Scientist: This site on a threonine transporter from Streptomycetaceae poses a mixed chemical problem: a binder must cover exposed hydrocarbon while accommodating the charged side chains and loop backbone around it. We start from a 65-residue minibinder.

The target sequence is MNPLNSPVEVGIRALVLLARSYPDPLDLSWLVVLDHAMLHSGQLDGPPSLHPQLPAQPGELGMKRRLIQEGLEVLMRAGLAQVAATGDGLVYQATKRGSGFVGILEAPYVGELRERAQWAVEQYASNMDAAEATRSITARWHDDFTAGTRHLGVGHG

The starting binder is MIKEEFIKKAEKRFGKKSKKIIKIANKYDPEDFEEFLKFIQKHFDLNFEDIIFILEIMFEGPEEE

A model of the two together, with the target as the first chain:
């Protein structure tokens, strides 16, 4: 089951997260973690998952990172999100137009995304740094294939 | 310009509905995508994938260079 990951769809999911976190900006690492948590929340003791679980693979978070970067570019081109440079790197924030745009979308699935975004931000972003959140999610991701490889040593960071 | 490629993609996605959606889209300034979306959601039963498809056309299709 390959989830559909068009840049626009990924961008809308990122926008939902940015709008939920507003006024606190999110960096790309946080967007990757929160996007995963939002879609697979049932495996994380949250609301029922929106996407089917795929087998864990090395580099899957890296591919998701690229997709989210593409989605952010779509949002910024449309004026729905903006980027700022900080001492710790780039952070993103919904614009006023972007926050309003989420509210225009009436498809029920957007409501499901917004509920899970609220849950994910509360569960992870309020309580830990992005590296810790990634490690927690990876441990729960049921990574039988990679469990013995020490590839999961990403918990160092 | 979103003419020929937009029409082909819309026909493939929406079938019979595509003619009505395209007719309405032609009435809106491309920069008014919020007003277009508000209108079309009220008049058509669009799911999330339909909305994403429309946004793909609106956000990425107009690029000509």

Colleague: Every structure and effect here comes from comparing computed predictions, with nothing measured. The binder's third helix lies against target Arg97, Phe101 and Ile104. Its fourth runs from target Tyr109 past Ile12 and Val8 to Leu80. All mutations are in the binder, and each candidate is compared with the reference, the best design so far.

Scientist: The first candidate has Leu46→Phe, in a loop grazing target Ala107, and Glu60→Leu, where the fourth helix brushes target Pro7, Val8 and Val74. What happens?

Colleague: The pair is predicted to stabilize the complex and becomes the reference. Phe46 remains peripheral, while Leu60 packs against target Val8 as binder Phe59 lets go of it. Hydrocarbon plausibly suits that nonpolar patch better than a carboxylate, though the two mutations aren't separated.

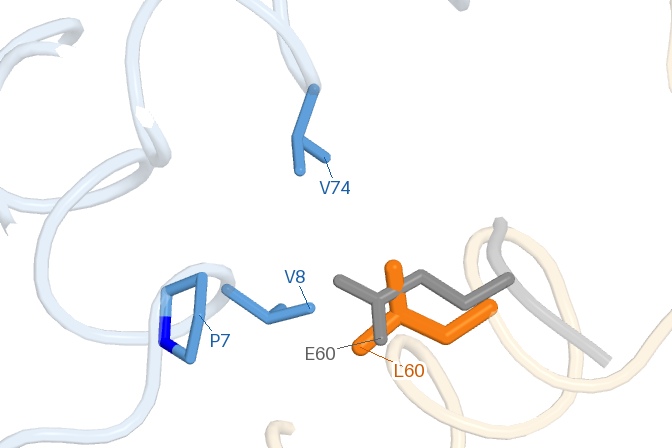
Glu60→Leu beside target Pro7, Val8 and Val74, with the old side chain gray, the new one orange and target residues blue. In every panel, a dashed line is a polar contact in that particular model; the discussion ignores those that don't recur across predictions.

Scientist: What about Pro30→Ile with Gln41→Leu? Loop residue Pro30 has no steady target contact, while Gln41, in the third helix, hydrogen-bonds to the backbone of target Ile104 and Glu106.

Colleague: They are predicted to destabilize the complex severely, so the reference stands. No reliable binding arrangement emerges. Leucine's side chain cannot make those hydrogen bonds, a likely cost, but the proline's replacement may contribute.

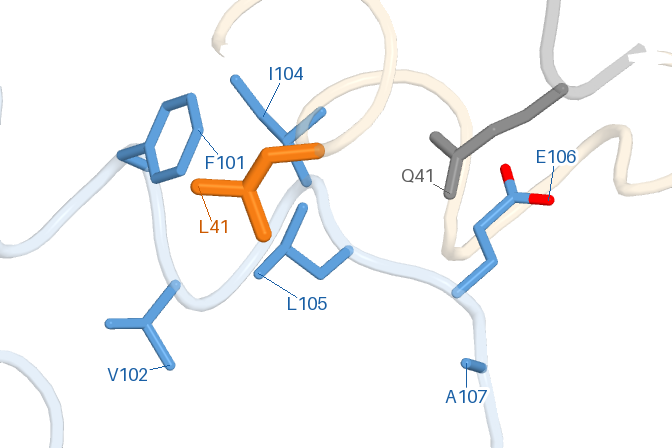
Gln41→Leu overlaid on the earlier pose, near target Ile104, Leu105 and Glu106.

Scientist: Next come Lys9→Gln, Phe48→Tyr and Glu49→Gln. Only Phe48, in the fourth helix, has steady partners: target Glu9, Tyr109, Val110 and Leu113.

Colleague: This set is predicted to stabilize the complex and is carried forward. Tyr48 preserves the ring's packing, Gln49 hydrogen-bonds to target Glu9, and binder Gln9 stays off the interface. Exchanging an acid for an amide near another acid may relieve repulsion, although no mutation can take sole credit.

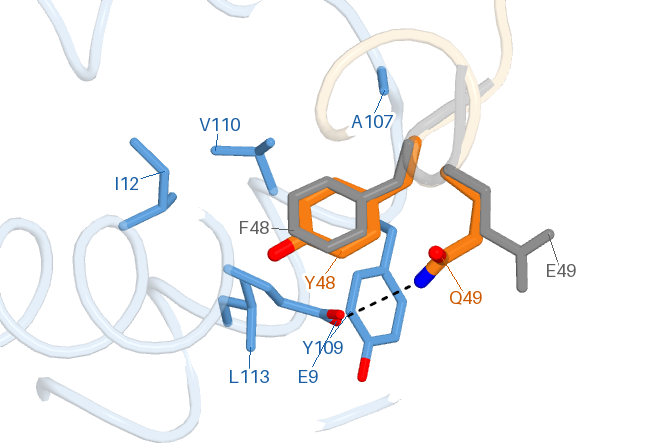
Phe48→Tyr and Glu49→Gln near target Glu9, Tyr109, Val110 and Leu113.

Scientist: Consider Glu31→Arg, Glu34→Lys and Phe59→Asn. Glu31 makes a backbone hydrogen bond with target Arg97, Glu34 a salt bridge with it, and Phe59 covers target Val8, Val74, Ala78 and Leu80.

Colleague: A large destabilization is predicted, and all three are dropped. The salt bridge disappears, Arg31 and Asn59 hardly reach the target, and binder Phe33 loses packing. Positive charges probably clash with the target's arginine, while a small amide covers the nonpolar patch poorly.

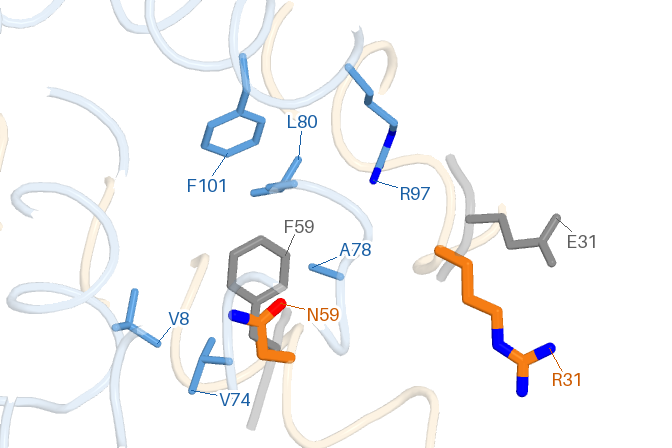
Phe59→Asn and Glu31→Arg with target Val74, Ala78, Leu80 and Arg97.

Scientist: And Leu60→Ala alone, shortening the side chain that rests on target Val8?

Colleague: It is predicted to destabilize the complex, so leucine stays. Alanine makes no steady contact, and a new salt bridge between binder Lys42 and target Glu106 doesn't compensate. This position apparently benefits from enough hydrocarbon to reach the valine.

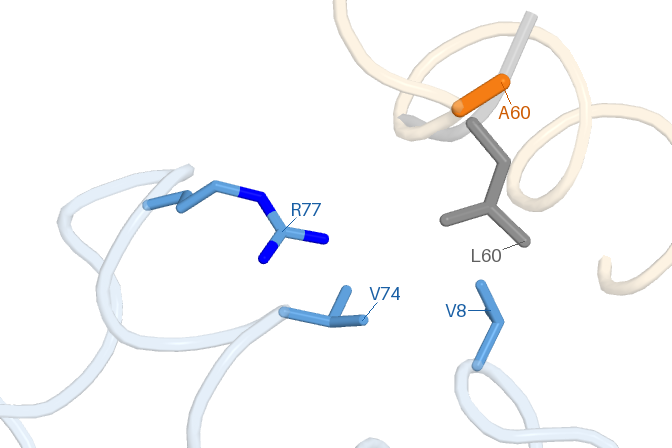
Leu60→Ala near target Val8, Val74 and Arg77.

Scientist: Suppose we combine Glu34→Gln with Leu55→Met. Glu34 pairs with target Arg97, and Leu55, in the fourth helix, sits among target Val8, Ile12 and Phe101.

Colleague: The complex is predicted to be less stable, and neither is kept. Met55 retains the same partners, while Gln34 trades the salt bridge for a hydrogen bond to the arginine's backbone. The missing charge is a reasonable suspect, though methionine's flexibility could also cost something.

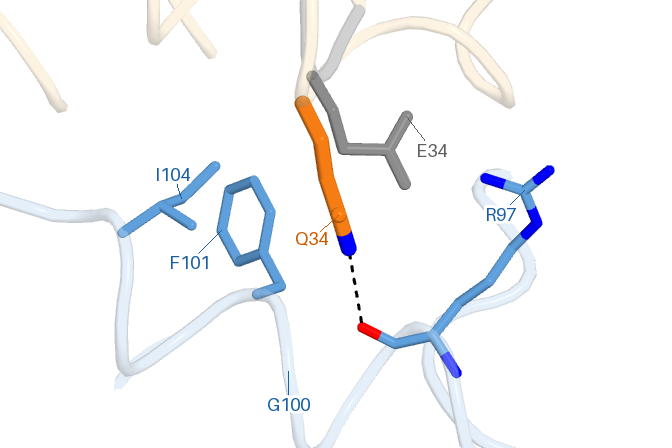
Glu34→Gln beside target Arg97, Phe101 and Ile104.

Scientist: How about Glu31→Asp, at the loop position with the backbone hydrogen bond to target Arg97?

Colleague: Predicted stability is essentially unchanged, and so is the reference. Asp31 keeps the bond and the charge, so the shorter side chain seems to make little difference.

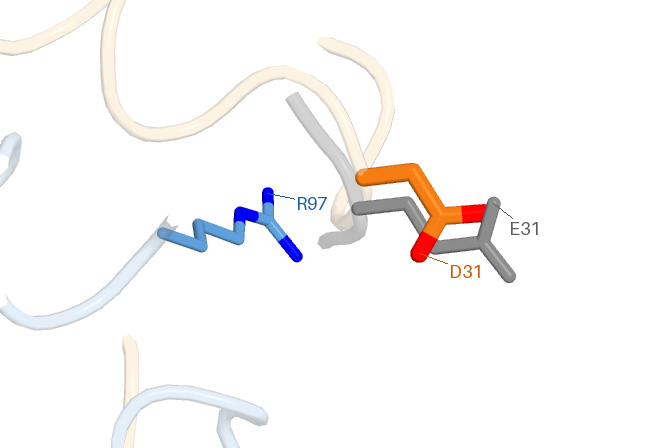
Glu31→Asp beside target Arg97.

Scientist: Now Glu56→Lys and Leu60→Gln. Both original residues lie against target Val8, and Glu56 began with a hydrogen bond to target Ser6.

Colleague: Together they are predicted to destabilize the complex and are set aside. Lys56 still touches the valine but makes no bond to the serine. Gln60 only skims the surface, and binder Leu55 loses target Val8. Thinner nonpolar coverage would fit the alanine result at position 60.

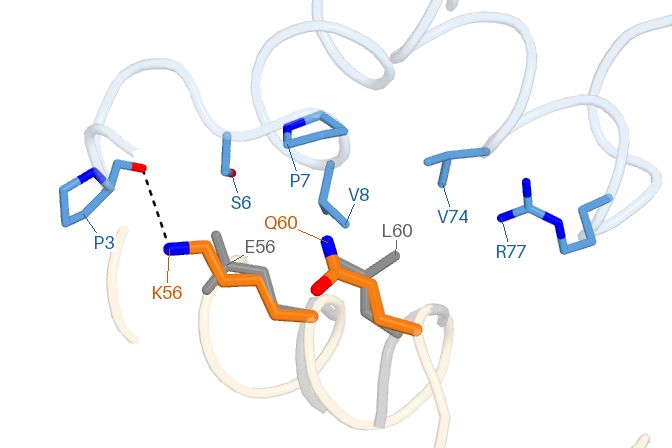
Glu56→Lys and Leu60→Gln near target Ser6, Pro7 and Val8.

Scientist: What does Leu37→Phe do? That third-helix leucine nestles against target Phe101, Ile104 and Leu105.

Colleague: The prediction is a less stable complex, so the reference holds. The ring packs only against target Phe101, and binder Gln49 loses its hydrogen bond. A bulky, rigid side chain may fit badly enough to disturb both helices.

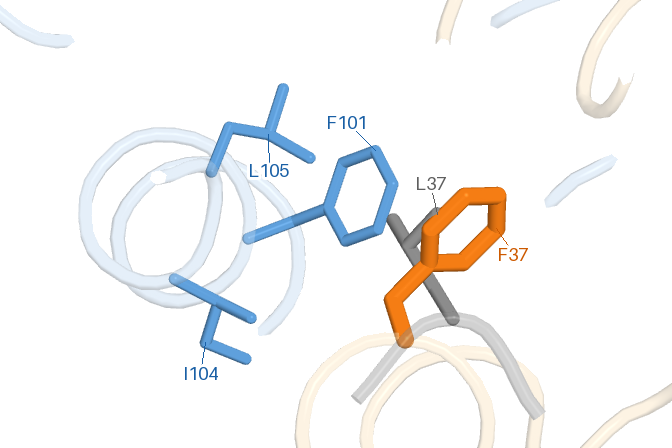
Leu37→Phe against target Phe101, Ile104 and Leu105.

Scientist: Take Phe59→Met, replacing the ring that spans target Val8, Val74, Ala78 and Leu80.

Colleague: That is predicted to destabilize the complex, and phenylalanine remains. Methionine holds on to target Val74 alone. Being nonpolar seems insufficient here, since the patch calls for a broad side chain.

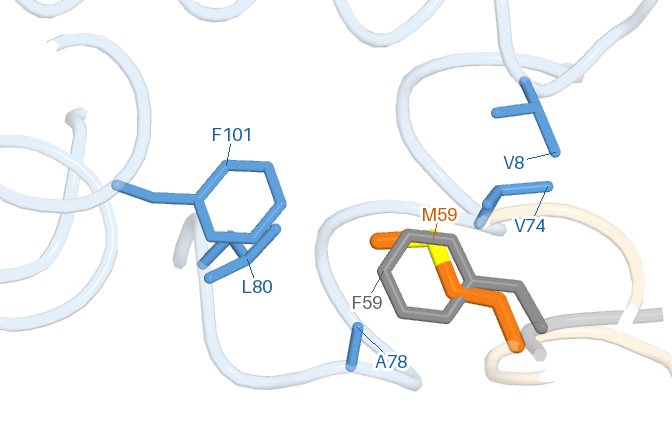
Phe59→Met facing target Val8, Val74, Ala78 and Leu80.

Scientist: Another candidate joins Pro30→Ala, Glu31→Asp and Phe36→Ala. Of the original residues, only Glu31 steadily touches the target, at Arg97.

Colleague: The combination is predicted to stabilize the complex, giving a new reference. Ala30 takes over the backbone hydrogen bond to target Arg97, Asp31 recedes, and binder Glu34 gains packing on target Phe101. Ala36 makes no steady contact. Since Asp31 alone was neutral, the alanines probably matter, perhaps by letting the loop and third helix settle differently.

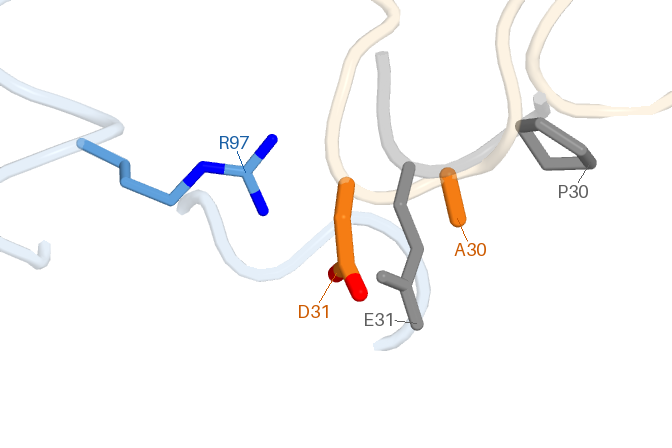
Glu31→Asp and Pro30→Ala near target Arg97.

Scientist: Then there is Leu37→Met with Ile40→Leu, both in the third helix. Leu37 now contacts target Phe101 and Ile104, while Ile40 has no steady target partner.

Colleague: Greater stability is predicted, and both join the reference. Met37 only grazes target Ile104 and Leu105, Leu40 stays off the interface, and binder Ile51 gains target Ala107. The contacts don't clearly explain the gain, though the binder's helices may repack.

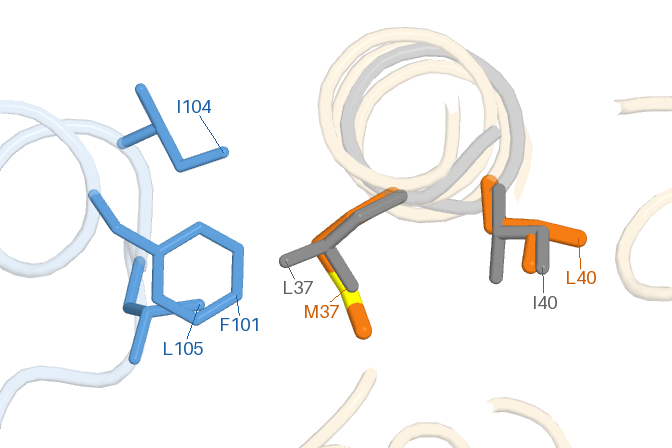
Leu37→Met and Ile40→Leu near target Phe101, Ile104 and Leu105.

Scientist: What of Ala25→Ile, in the second helix, away from the target?

Colleague: It is predicted to stabilize the complex and is retained. Ile25 makes no steady target contact either, but binder Asp31 forms a salt bridge with target Arg97 as Ala30 gives up its hydrogen bond. The effect looks indirect, possibly internal packing that repositions the loop.

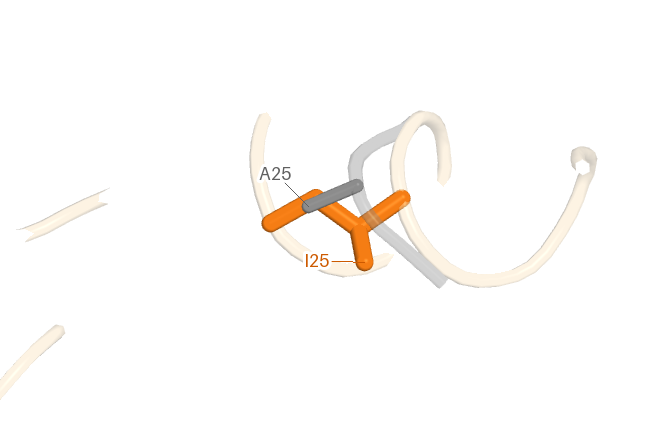
Ala25→Ile, with no target residue close enough to be drawn.

Scientist: Consider Glu5→Asp, Lys38→Arg and Phe59→Ala. Glu5 is off the interface, Lys38 leans on target Ile104, and Phe59 covers target Val74, Ala78 and Leu80.

Colleague: These are predicted to destabilize the complex and aren't adopted. Asp5 remains distant and Arg38 keeps the isoleucine contact, but Ala59 scarcely touches the target. Binder Phe33 also loses packing and Asp31 its salt bridge. Removing the ring is the likeliest cause, given the methionine result.

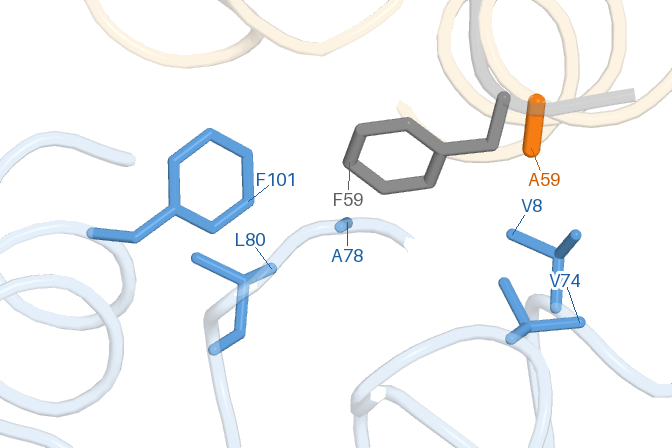
Phe59→Ala facing target Val74, Ala78 and Leu80.

Scientist: How do Ile2→Val, Phe33→Pro and Asn47→Asp fare? Ile2 lacks target contact, Asn47 brushes target Ala107, and Phe33, early in the third helix, packs against target Ala78, Leu80, Arg97 and Phe101.

Colleague: Destabilization is predicted, leaving the reference in place. Val2 and Asp47 change little locally, whereas Pro33 barely reaches the target and neighboring Asp31 and Glu34 lose contacts. Proline offers much less surface and may distort the start of the helix.

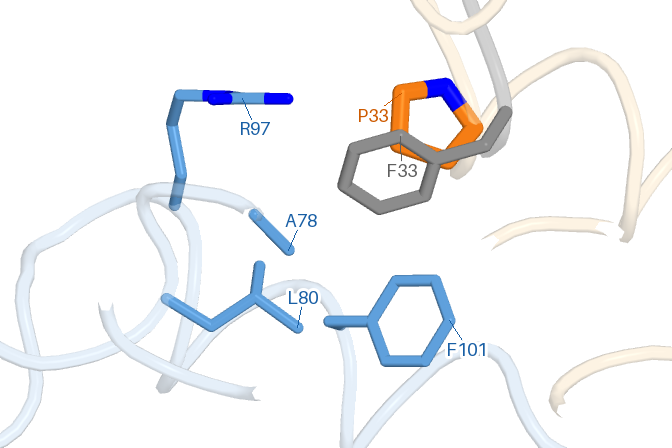
Phe33→Pro near target Ala78, Leu80, Arg97 and Phe101.

Scientist: And Tyr48→Arg with Leu55→Ile? The tyrosine sits against target Glu9, Tyr109, Val110 and Leu113, and the leucine against target Val8, Ile12 and Phe101.

Colleague: The pair is predicted to destabilize the complex sharply and is discarded. Ile55 keeps its partners and adds target Leu105, but Arg48 retains only target Tyr109. A flexible, charged side chain is probably a poor substitute for a ring in this largely nonpolar pocket.

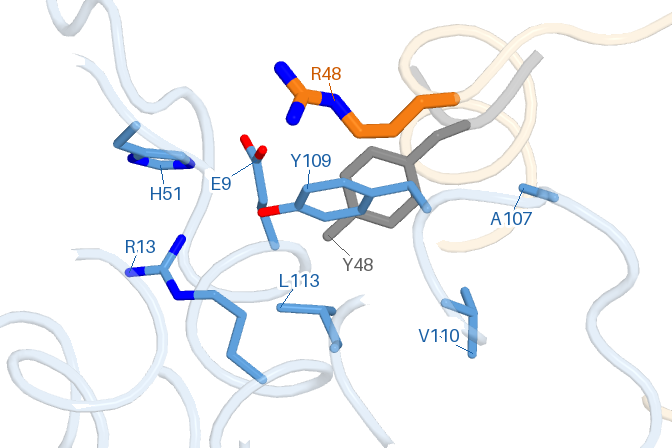
Tyr48→Arg among target Glu9, Arg13, Tyr109, Val110 and Leu113.

Scientist: What about Ile52→Phe and Glu56→Thr, along the fourth helix? Ile52 touches target Glu9 and Ile12, and Glu56 touches target Val8.

Colleague: The predicted effect on stability is about neutral, so the reference stays. The binder shifts, with Phe52 reaching target Pro7, Gly11, Val74 and Leu75, among others, and Thr56 meeting target Leu4 and Val74. Binder Phe33, Glu34 and Tyr48 each give up some packing, which may cancel those gains.

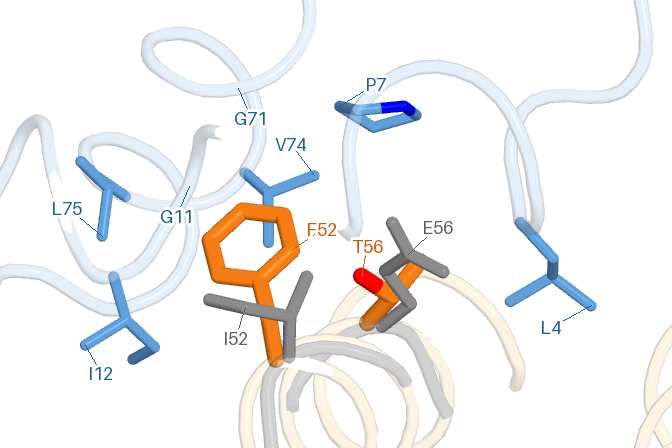
Ile52→Phe and Glu56→Thr near target Leu4, Pro7, Ile12 and Val74, with the old binder overlaid on the new pose.

Scientist: Take Glu34→Thr, Ile51→Leu and Leu55→Glu. Glu34 has its salt bridge with target Arg97, Ile51 contacts target Ala107, and Leu55 lies among target Val8, Ile12 and Phe101.

Colleague: A steep loss of stability is predicted, and none is kept. There is no trustworthy pose to inspect. Burying a carboxylate among hydrocarbons while removing an ion pair could explain it, but the effects can't be separated.

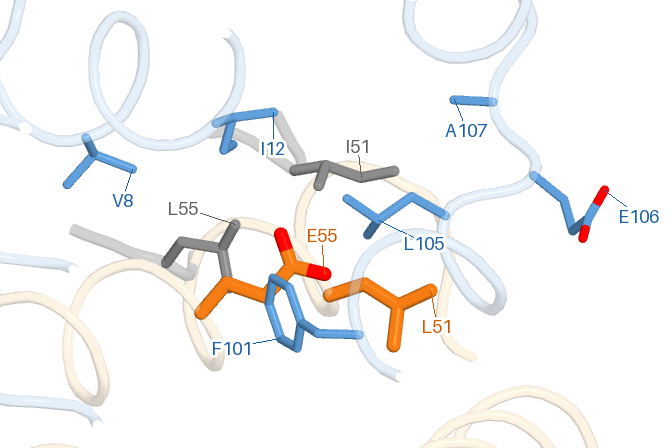
Leu55→Glu and Ile51→Leu near target Val8, Ile12, Phe101 and Ala107.

Scientist: What happens with Met37→Ala, Tyr48→Leu and Glu56→Pro? Met37 rests on target Ile104, Tyr48 fills the pocket by target Tyr109, and Glu56 meets target Val8.

Colleague: They are predicted to destabilize the complex greatly, so the reference is unchanged. The binder's placement becomes uncertain. Two side chains shrink, and a proline within the fourth helix probably disrupts its backbone hydrogen bonding.

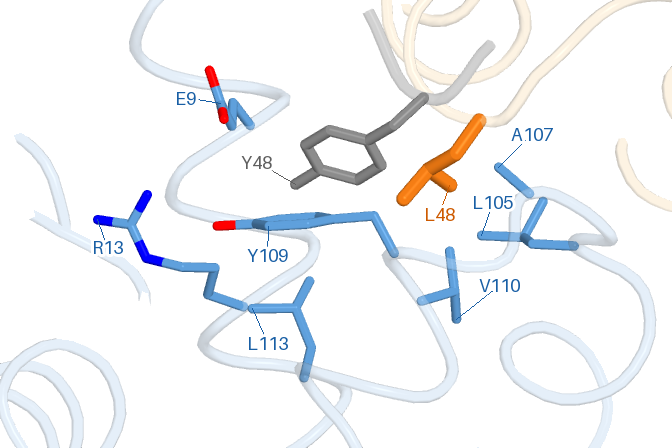
Tyr48→Leu overlaid on the earlier pose, near target Glu9, Tyr109, Val110 and Leu113.

Scientist: Which design is best overall?

Colleague: The reference established by Ala25→Ile, which also carries Lys9→Gln, Pro30→Ala, Glu31→Asp, Phe36→Ala, Leu37→Met, Ile40→Leu, Leu46→Phe, Phe48→Tyr, Glu49→Gln and Glu60→Leu. Its interface is confidently modelled, and the complex is predicted to be far more stable than the starting one.

Its sequence is MIKEEFIKQAEKRFGKKSKKIIKIINKYDADDFEEAMKFLQKHFDFNYQDIIFILEIMFLGPEEE

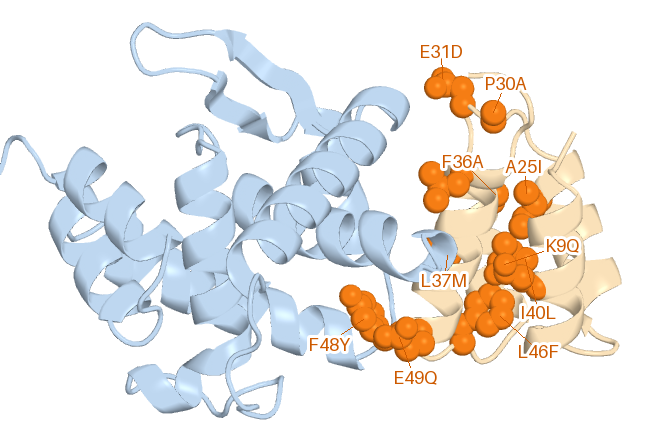
The final complex, with the target pale blue, the binder pale orange and side chains that differ from the start as orange spheres.

Scientist: So what does this target want from a binder?

Colleague: The predictions favor a nonpolar center flanked by rings. On the binder, that means Leu55 over target Val8, Ile12 and Phe101, Phe33 and Phe59 around target Ala78 and Leu80, an aromatic residue at 48 beside target Tyr109, and Leu60 reaching target Val8. Around the rim, they favor acids at binder positions 31 and 34 for target Arg97, Gln41 for the target's loop backbone, and Gln49 for target Glu9. Packing away from the interface appears to matter too.

They disfavor smaller side chains at binder positions 59 and 60 and a ring at 37. With less certainty, because those mutations came in groups, they argue against charges at 48 or 55, positive residues facing target Arg97, losing the amide at 41, and proline in the contacting helices.